A tryptophan sits in a loop of the target, a dATP/dGTP diphosphohydrolase N-terminal domain-containing protein from Hyphomicrobiales, where it forms a hydrophobic site with a nearby tyrosine and side chains from the helices. The binder is a 126-residue nanobody. Every structure here is a computed model, and every effect on binding is predicted from such models rather than measured.

Target sequence: MKSSSYLPRPRGFKHRSAGRDLCRENTIDPAANDEIAVDRFGEAMKAKLAVKREQGYGGWDDKEQCSAEHLSRLLREHVEKGDPVDVANFAMMLYQRGERIK

Starting nanobody: DVQLVESGGGLVQAGGSLRVSCAASGRTSSVSRMGWFRQAPGKEREFVAAIRLKSGRTYYADSVKGRFTISRDSAKNTVYLQMNSLKPEDTAVYYCAAIPKSGWYGVGDESDYLYWGQGTQVTVSS

Here is the predicted structure of the unmutated complex.
Amino acid sequence: MKSSSYLPRPRGFKHRSAGRDLCRENTIDPAANDEIAVDRFGEAMKAKLAVKREQGYGGWDDKEQCSAEHLSRLLREHVEKGDPVDVANFAMMLYQRGERIK
Amino acid sequence: DVQLVESGGGLVQAGGSLRVSCAASGRTSSVSRMGWFRQAPGKEREFVAAIRLKSGRTYYADSVKGRFTISRDSAKNTVYLQMNSLKPEDTAVYYCAAIPKSGWYGVGDESDYLYWGQGTQVTVSS
């Protein structure tokens, strides 16, 4: 992971190894923590989409073949099922298409 | 409306081969995927194979991989299932089915298929 190694230093990234001072309760930079969480969730999203491709799913980026209403219905169904990765992927599809949840 | 008609079923000895066909008619441009399901006596209907009509990408149930080949002839709106190395457990009614063009669908869930044929019997004798 750190073979690229220079940089994982976005602005606001806190010193990655420090944090043994007793007066600080959270040694992790909140912005870096958000970035790590989003990156991990993104990996879960990609892994789920790969499974779906092998199951024959596809075409979400073709607005003629896949309507915003259809994606929105699936999003709501998966909210009821409680699967956050599926919900996120449907939200991502709508976002990438410049569409709102219908 | 899309109508699907299967043909080519019959009796074949174990180890033999058979090709079944599915002719599509009507509003065939509304279909994105076509596939085959089968139902043996006393069993639930199960996925066998599917093809995405635009790309030609194919999908197979594990039980038939390497033995069955799905293909298409777009000029005739026809999909074929070539079944080789047949076993008695392949005995079933084989159904052609199709998924409408609009929507986010997989190929293995029969509830996503809107159009269905009446089926053709395949019997593999031992």

Numbering runs sequentially along each chain, not by an antibody scheme. At the start, W104 in the binder's CDR3 lies against target L49, K52, Y57, G58, W60, L74, F90 and M93, and its backbone hydrogen-bonds to target H70. Binder K101 and Y105 rest on target Q65 and H70 respectively, while binder G103 and V107 pair backbone to backbone with target Q65 and Q55. From CDR1 and CDR2, R33 and R52 hydrogen-bond to the backbone of target G56, R57 forms a salt bridge with target E54, and Y59 covers target E54 and G56.

All edits are in the binder. Each mutant is built on the best design so far, called the reference, and compared with it.

Binding after R33→Q, S102→T and Y105→F is predicted to be far worse than that of the reference. Glutamine shortens and neutralizes the side chain that reaches target G56, threonine adds a branch beside target E64 and Q65, and phenylalanine takes the hydroxyl off the ring on target H70. The mutant has no reliable modelled position, so its contacts are unknown, and the starting design stays.

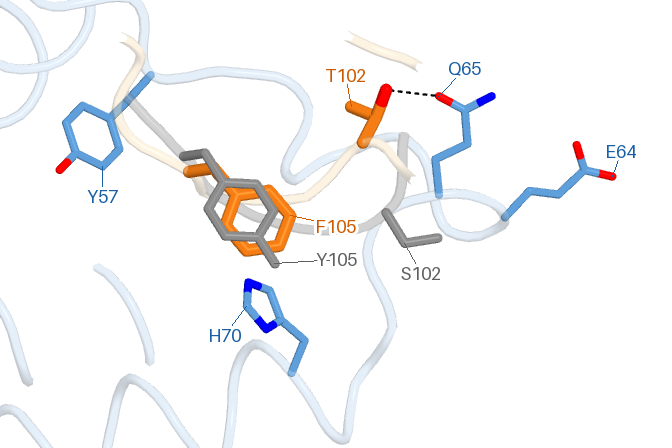
Y105→F and S102→T near target Y57, E64, Q65 and H70, with old side chains gray, new ones orange and target residues blue. These views use one predicted model apiece and draw its polar contacts as dashes; the discussion ignores those that don't recur across predictions.

Seemingly, the R33→K, R52→K and W104→Y mutant has a higher computed affinity than the reference. Y104 gives up the tryptophan's contacts with target L49 and K52 but keeps the other packing partners and the backbone bond to H70. Binder K52 still hydrogen-bonds to target G56 and now packs there, whereas K33 only grazes that glycine and binder V107 stops packing against it. A smaller ring with a polar tip may suit the site, though the contacts do not show which edit helps. All three carry forward.

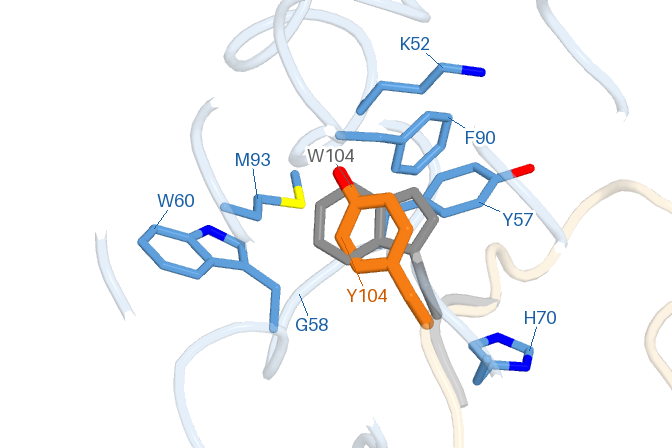
W104→Y among target K52, Y57, W60, H70, F90 and M93.

The predicted effect of K52→S, Y104→W and G106→S on binding is strongly detrimental. Serine at 52 is probably too short to reach target G56, and serine at 106 adds a side chain where glycine skims target Q55, G56 and Y57. No dependable complex emerges and the edits are dropped. Since the starting design docks with W104, that ring alone is an unlikely explanation.

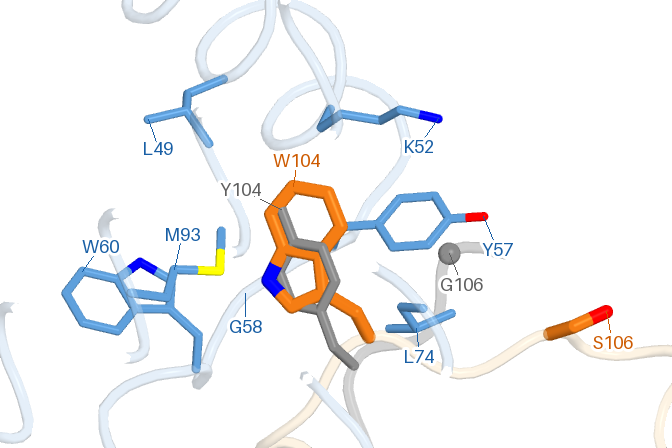
Y104→W and G106→S with target L49, K52, Y57, W60, L74 and M93.

After Y59→E, S102→I and Y105→R, the binder is expected to bind far more loosely. Two packing rings give way to charges: glutamate could be repelled by target E54, and arginine may cover target H70 less well than tyrosine. With the docking uncertain, the part played by isoleucine near target Q65 cannot be read. The reference stands.

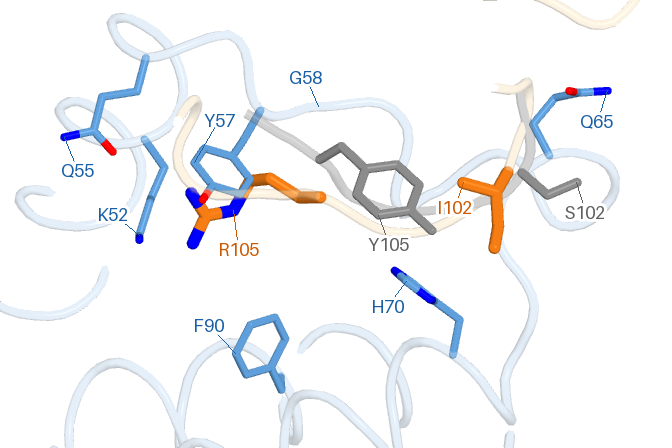
Y105→R and S102→I, laid onto the reference's pose, with target Q55, Y57, Q65 and H70.

With Y59→F, G103→Q and Y104→F, the models suggest the binder may well bind far less avidly. Both rings lose their hydroxyls, and the glycine paired with the backbone of target Q65 gains a long side chain. That pairing may need a conformation that glycine adopts easily, but there is no trustworthy structure to check. None of the edits is kept.

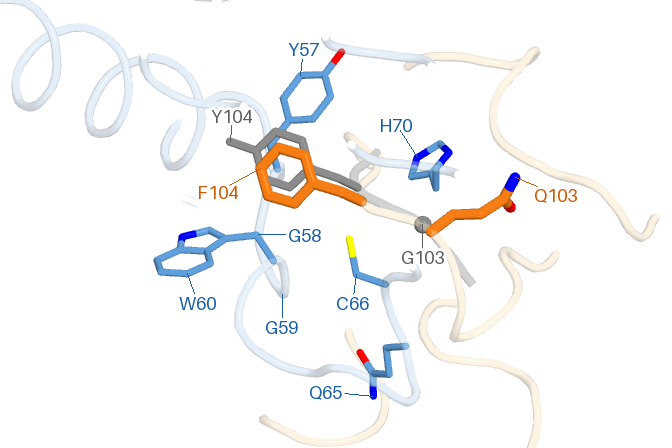
Y104→F and G103→Q beside target Y57, W60, Q65, C66 and H70.

The binder with S32→D, S55→D and L114→A is predicted to outbind the reference. None of these positions holds a steady contact with the target before or after, and the one loss elsewhere is the packing of binder K52 on target G56. The contacts do not explain the gain, which might come from charge or loop shape. This mutant becomes the reference.

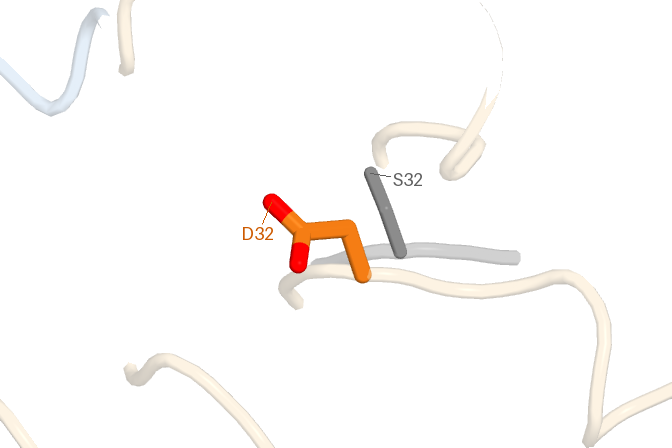
S32→D, with no target residue near enough to be drawn.

Binding after K33→R and Y104→W is computed to be far worse than that of the reference. R33 keeps the hydrogen bond that K33 makes to target G56 in the current reference, but not its packing. W104 retains the tyrosine's partners and adds target K52, while binder R57 loses its salt bridge with target E54. The larger residues may shift the binder enough to trade a useful ion pair for extra packing. K33 and Y104 stay.

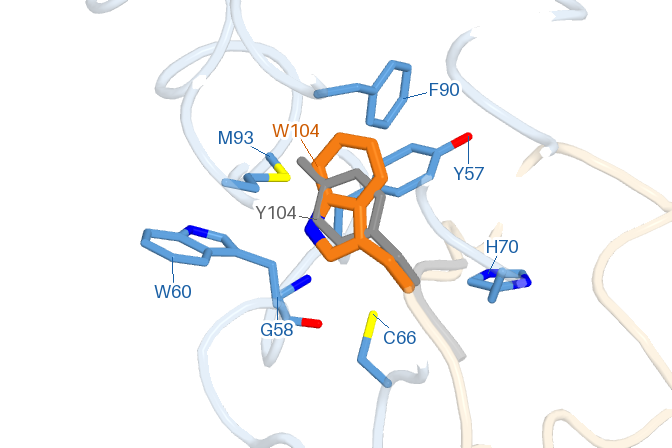
Y104→W among target Y57, G58, W60, H70, F90 and M93.

The Y104→I and D112→T mutant seemingly has a much lower predicted affinity than the reference. Short, branched isoleucine probably cannot replace the flat ring lying against target Y57, W60 and F90, and threonine removes a charge at the fringe of target Y57. The mutant cannot be placed with confidence and is set aside.

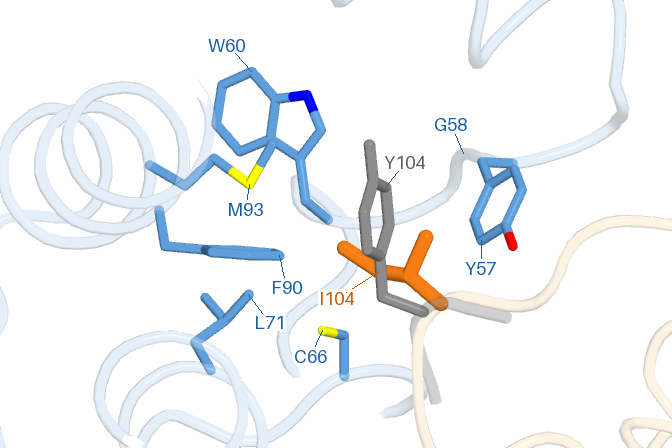
Y104→I with target Y57, W60, L71, F90 and M93.

The modelled effect of K101→T and G106→I on binding is severely detrimental. In the reference, binder K101 bonds to target Q65 through its backbone, which threonine could in principle also do. Isoleucine at 106 needs much more room than glycine beside target Q55 and Y57, so crowding is plausible, though no settled pose confirms it. Neither edit is retained.

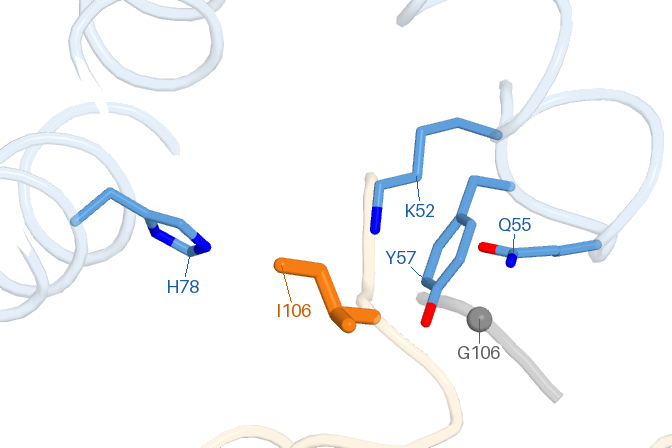
G106→I near target K52, Q55, Y57 and H78.

After M34→I and S102→I, the binder likely binds tighter, by prediction. Where serine only brushes target Q65, I102 packs against it, presumably using the nonpolar stretch of the glutamine side chain. Position 34 makes no steady target contact with either residue, but could contribute from within the nanobody. Both edits enter the reference.

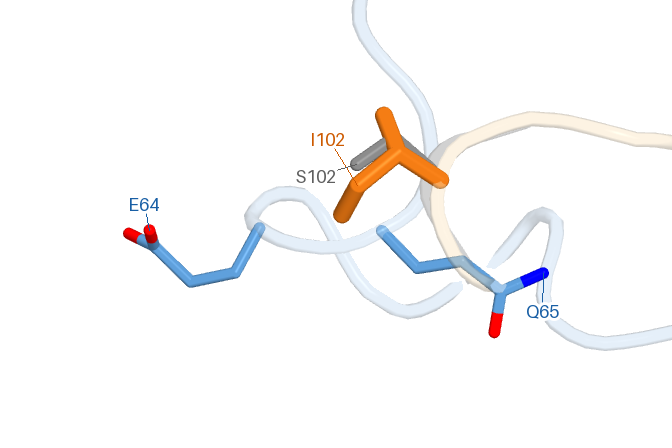
S102→I beside target E64 and Q65.

With Y59→P, Y104→I and Y105→M, the binder may well bind much less avidly, according to the computation. The edits strip the aromatic rings from target E54 to G56, from the site around W60, and from H70, and proline may also distort CDR2. No clear binding mode remains, and the reference is unchanged.

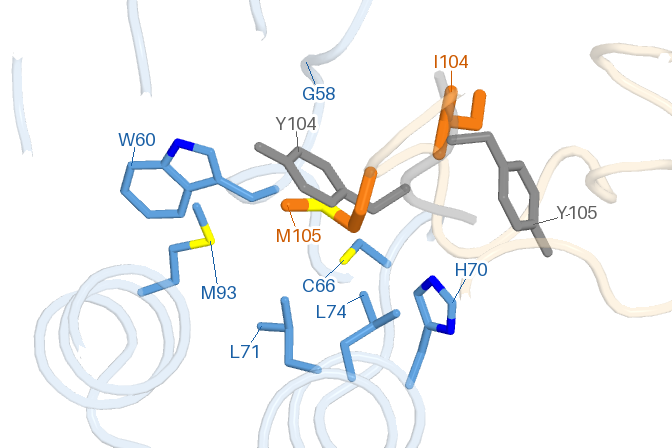
Y104→I and Y105→M with target G58, W60, H70, L74 and M93.

The binder with G103→T, Y105→F and D112→I is predicted to underperform the reference by a wide margin. Branched threonine replaces the glycine whose backbone hydrogen-bonds to target Q65, the ring on target H70 loses its hydroxyl, and an acid near target Y57 turns hydrophobic. Strain at 103 is one possible cause, but the new contacts are unresolved. The edits are discarded.

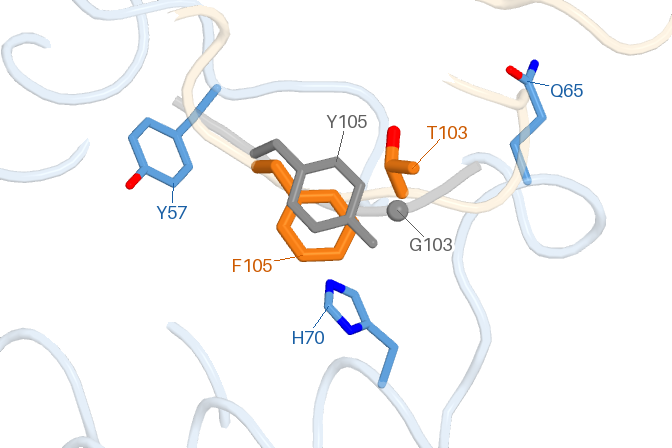
G103→T and Y105→F near target Y57, Q65 and H70.

Binding after Y104→R, Y105→N and D109→N is expected to be far worse than that of the reference. Arginine would bring a charge among target L74, F90 and M93, and asparagine at 105 offers target H70 little surface. Binder D109 only skirts target Y57, so the ring losses seem the likelier cause, though the mutant finds no convincing pose. The reference holds.

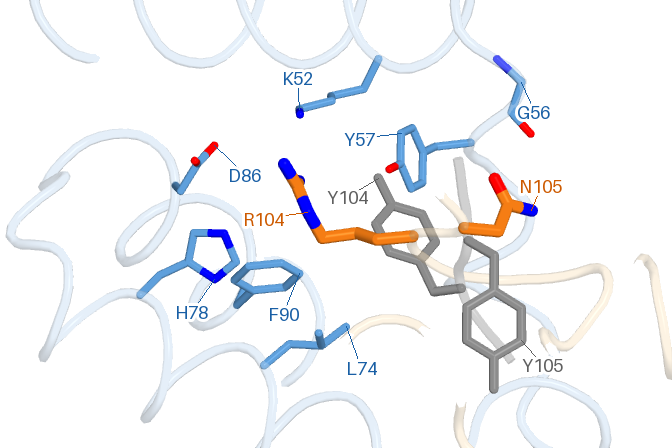
Y104→R and Y105→N with target K52, Y57, L74, H78, D86 and F90.

Seemingly, the I102→L, Y104→F and G106→V mutant has a far lower modelled affinity than the reference. Leucine reshapes the side chain on target Q65, phenylalanine removes the hydroxyl from the central ring, and valine adds bulk near target Q55 and Y57. Without a reliable complex or a separate test, the hydroxyl's worth cannot be told from possible crowding at 106. Nothing carries forward.

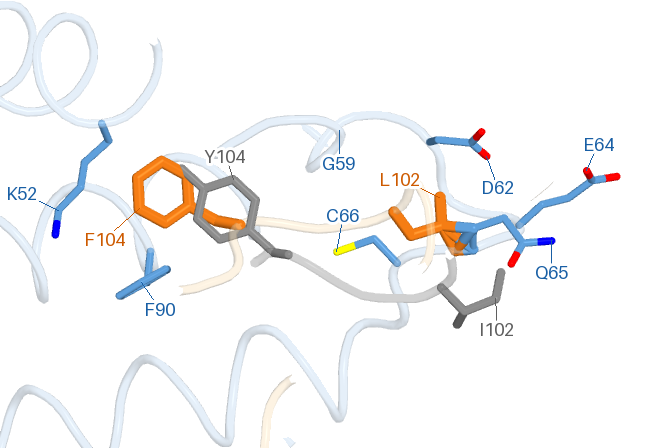
Y104→F and I102→L with target K52, E64, Q65, C66 and F90.

The predicted effect of I102→D, Y104→W and A114→L on binding is detrimental. Aspartate reduces the packing on target Q65 to a glancing touch, tryptophan again adds target K52, and position 114 still has no steady contact. The wider reach of tryptophan apparently does not offset what is lost, and the reference stays.

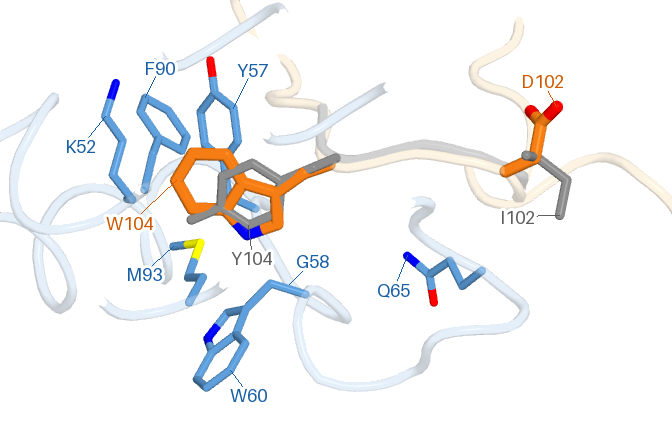
Y104→W and I102→D among target K52, Y57, W60, Q65, F90 and M93.

After Y59→W, G106→Y and D112→S, the binder is expected to bind much more loosely. A larger ring must fit against target E54, Q55 and G56, another replaces the glycine beside target Q55 and Y57, and serine removes the acid near target Y57. The added bulk may keep the surfaces apart, but the placement is too uncertain to say. These edits are not adopted.

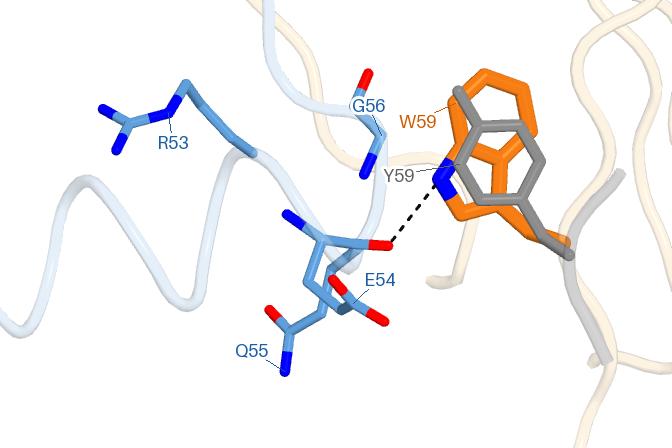
Y59→W beside target R53, E54, Q55 and G56.

The best design overall is the reference formed by M34→I and S102→I, which also carries S32→D, R33→K, R52→K, S55→D, W104→Y and L114→A. It is predicted to bind far better than the start, and its interface is modelled with confidence.

Final nanobody: DVQLVESGGGLVQAGGSLRVSCAASGRTSSVDKIGWFRQAPGKEREFVAAIKLKDGRTYYADSVKGRFTISRDSAKNTVYLQMNSLKPEDTAVYYCAAIPKIGYYGVGDESDYAYWGQGTQVTVSS

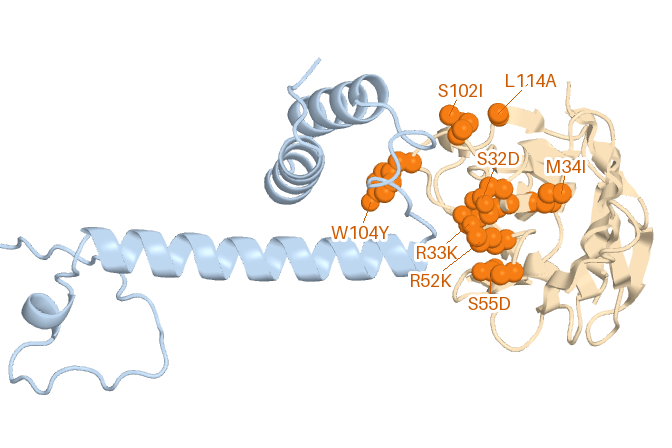
The whole final complex, with the target pale blue, the binder pale orange and the side chains that differ from the start as orange spheres.

Against this target, the predictions favor an aromatic ring at binder position 104, lying against target Y57, G58, W60, L74, F90 and M93, with its backbone bonded to H70. Tyrosine fares best, although it is never tested alone. Around it, the favored binder has a nonpolar I102 on target Q65, a Y105 ring on target H70, and backbone bonds from G103 and V107 to target Q65 and Q55. A second patch uses binder K33 to hydrogen-bond to target G56, positively charged R57 to pair with target E54, and Y59 to cover that same stretch.

The predictions disfavor mutants that add side chains at binder G103 or G106, replace the tyrosines at 59, 104 or 105, or lose the salt bridge to target E54. Each warning rests on combined edits, but together they suggest keeping the glycines and rings at the tip of CDR3 and seeking gains at the rim of the interface and beyond it.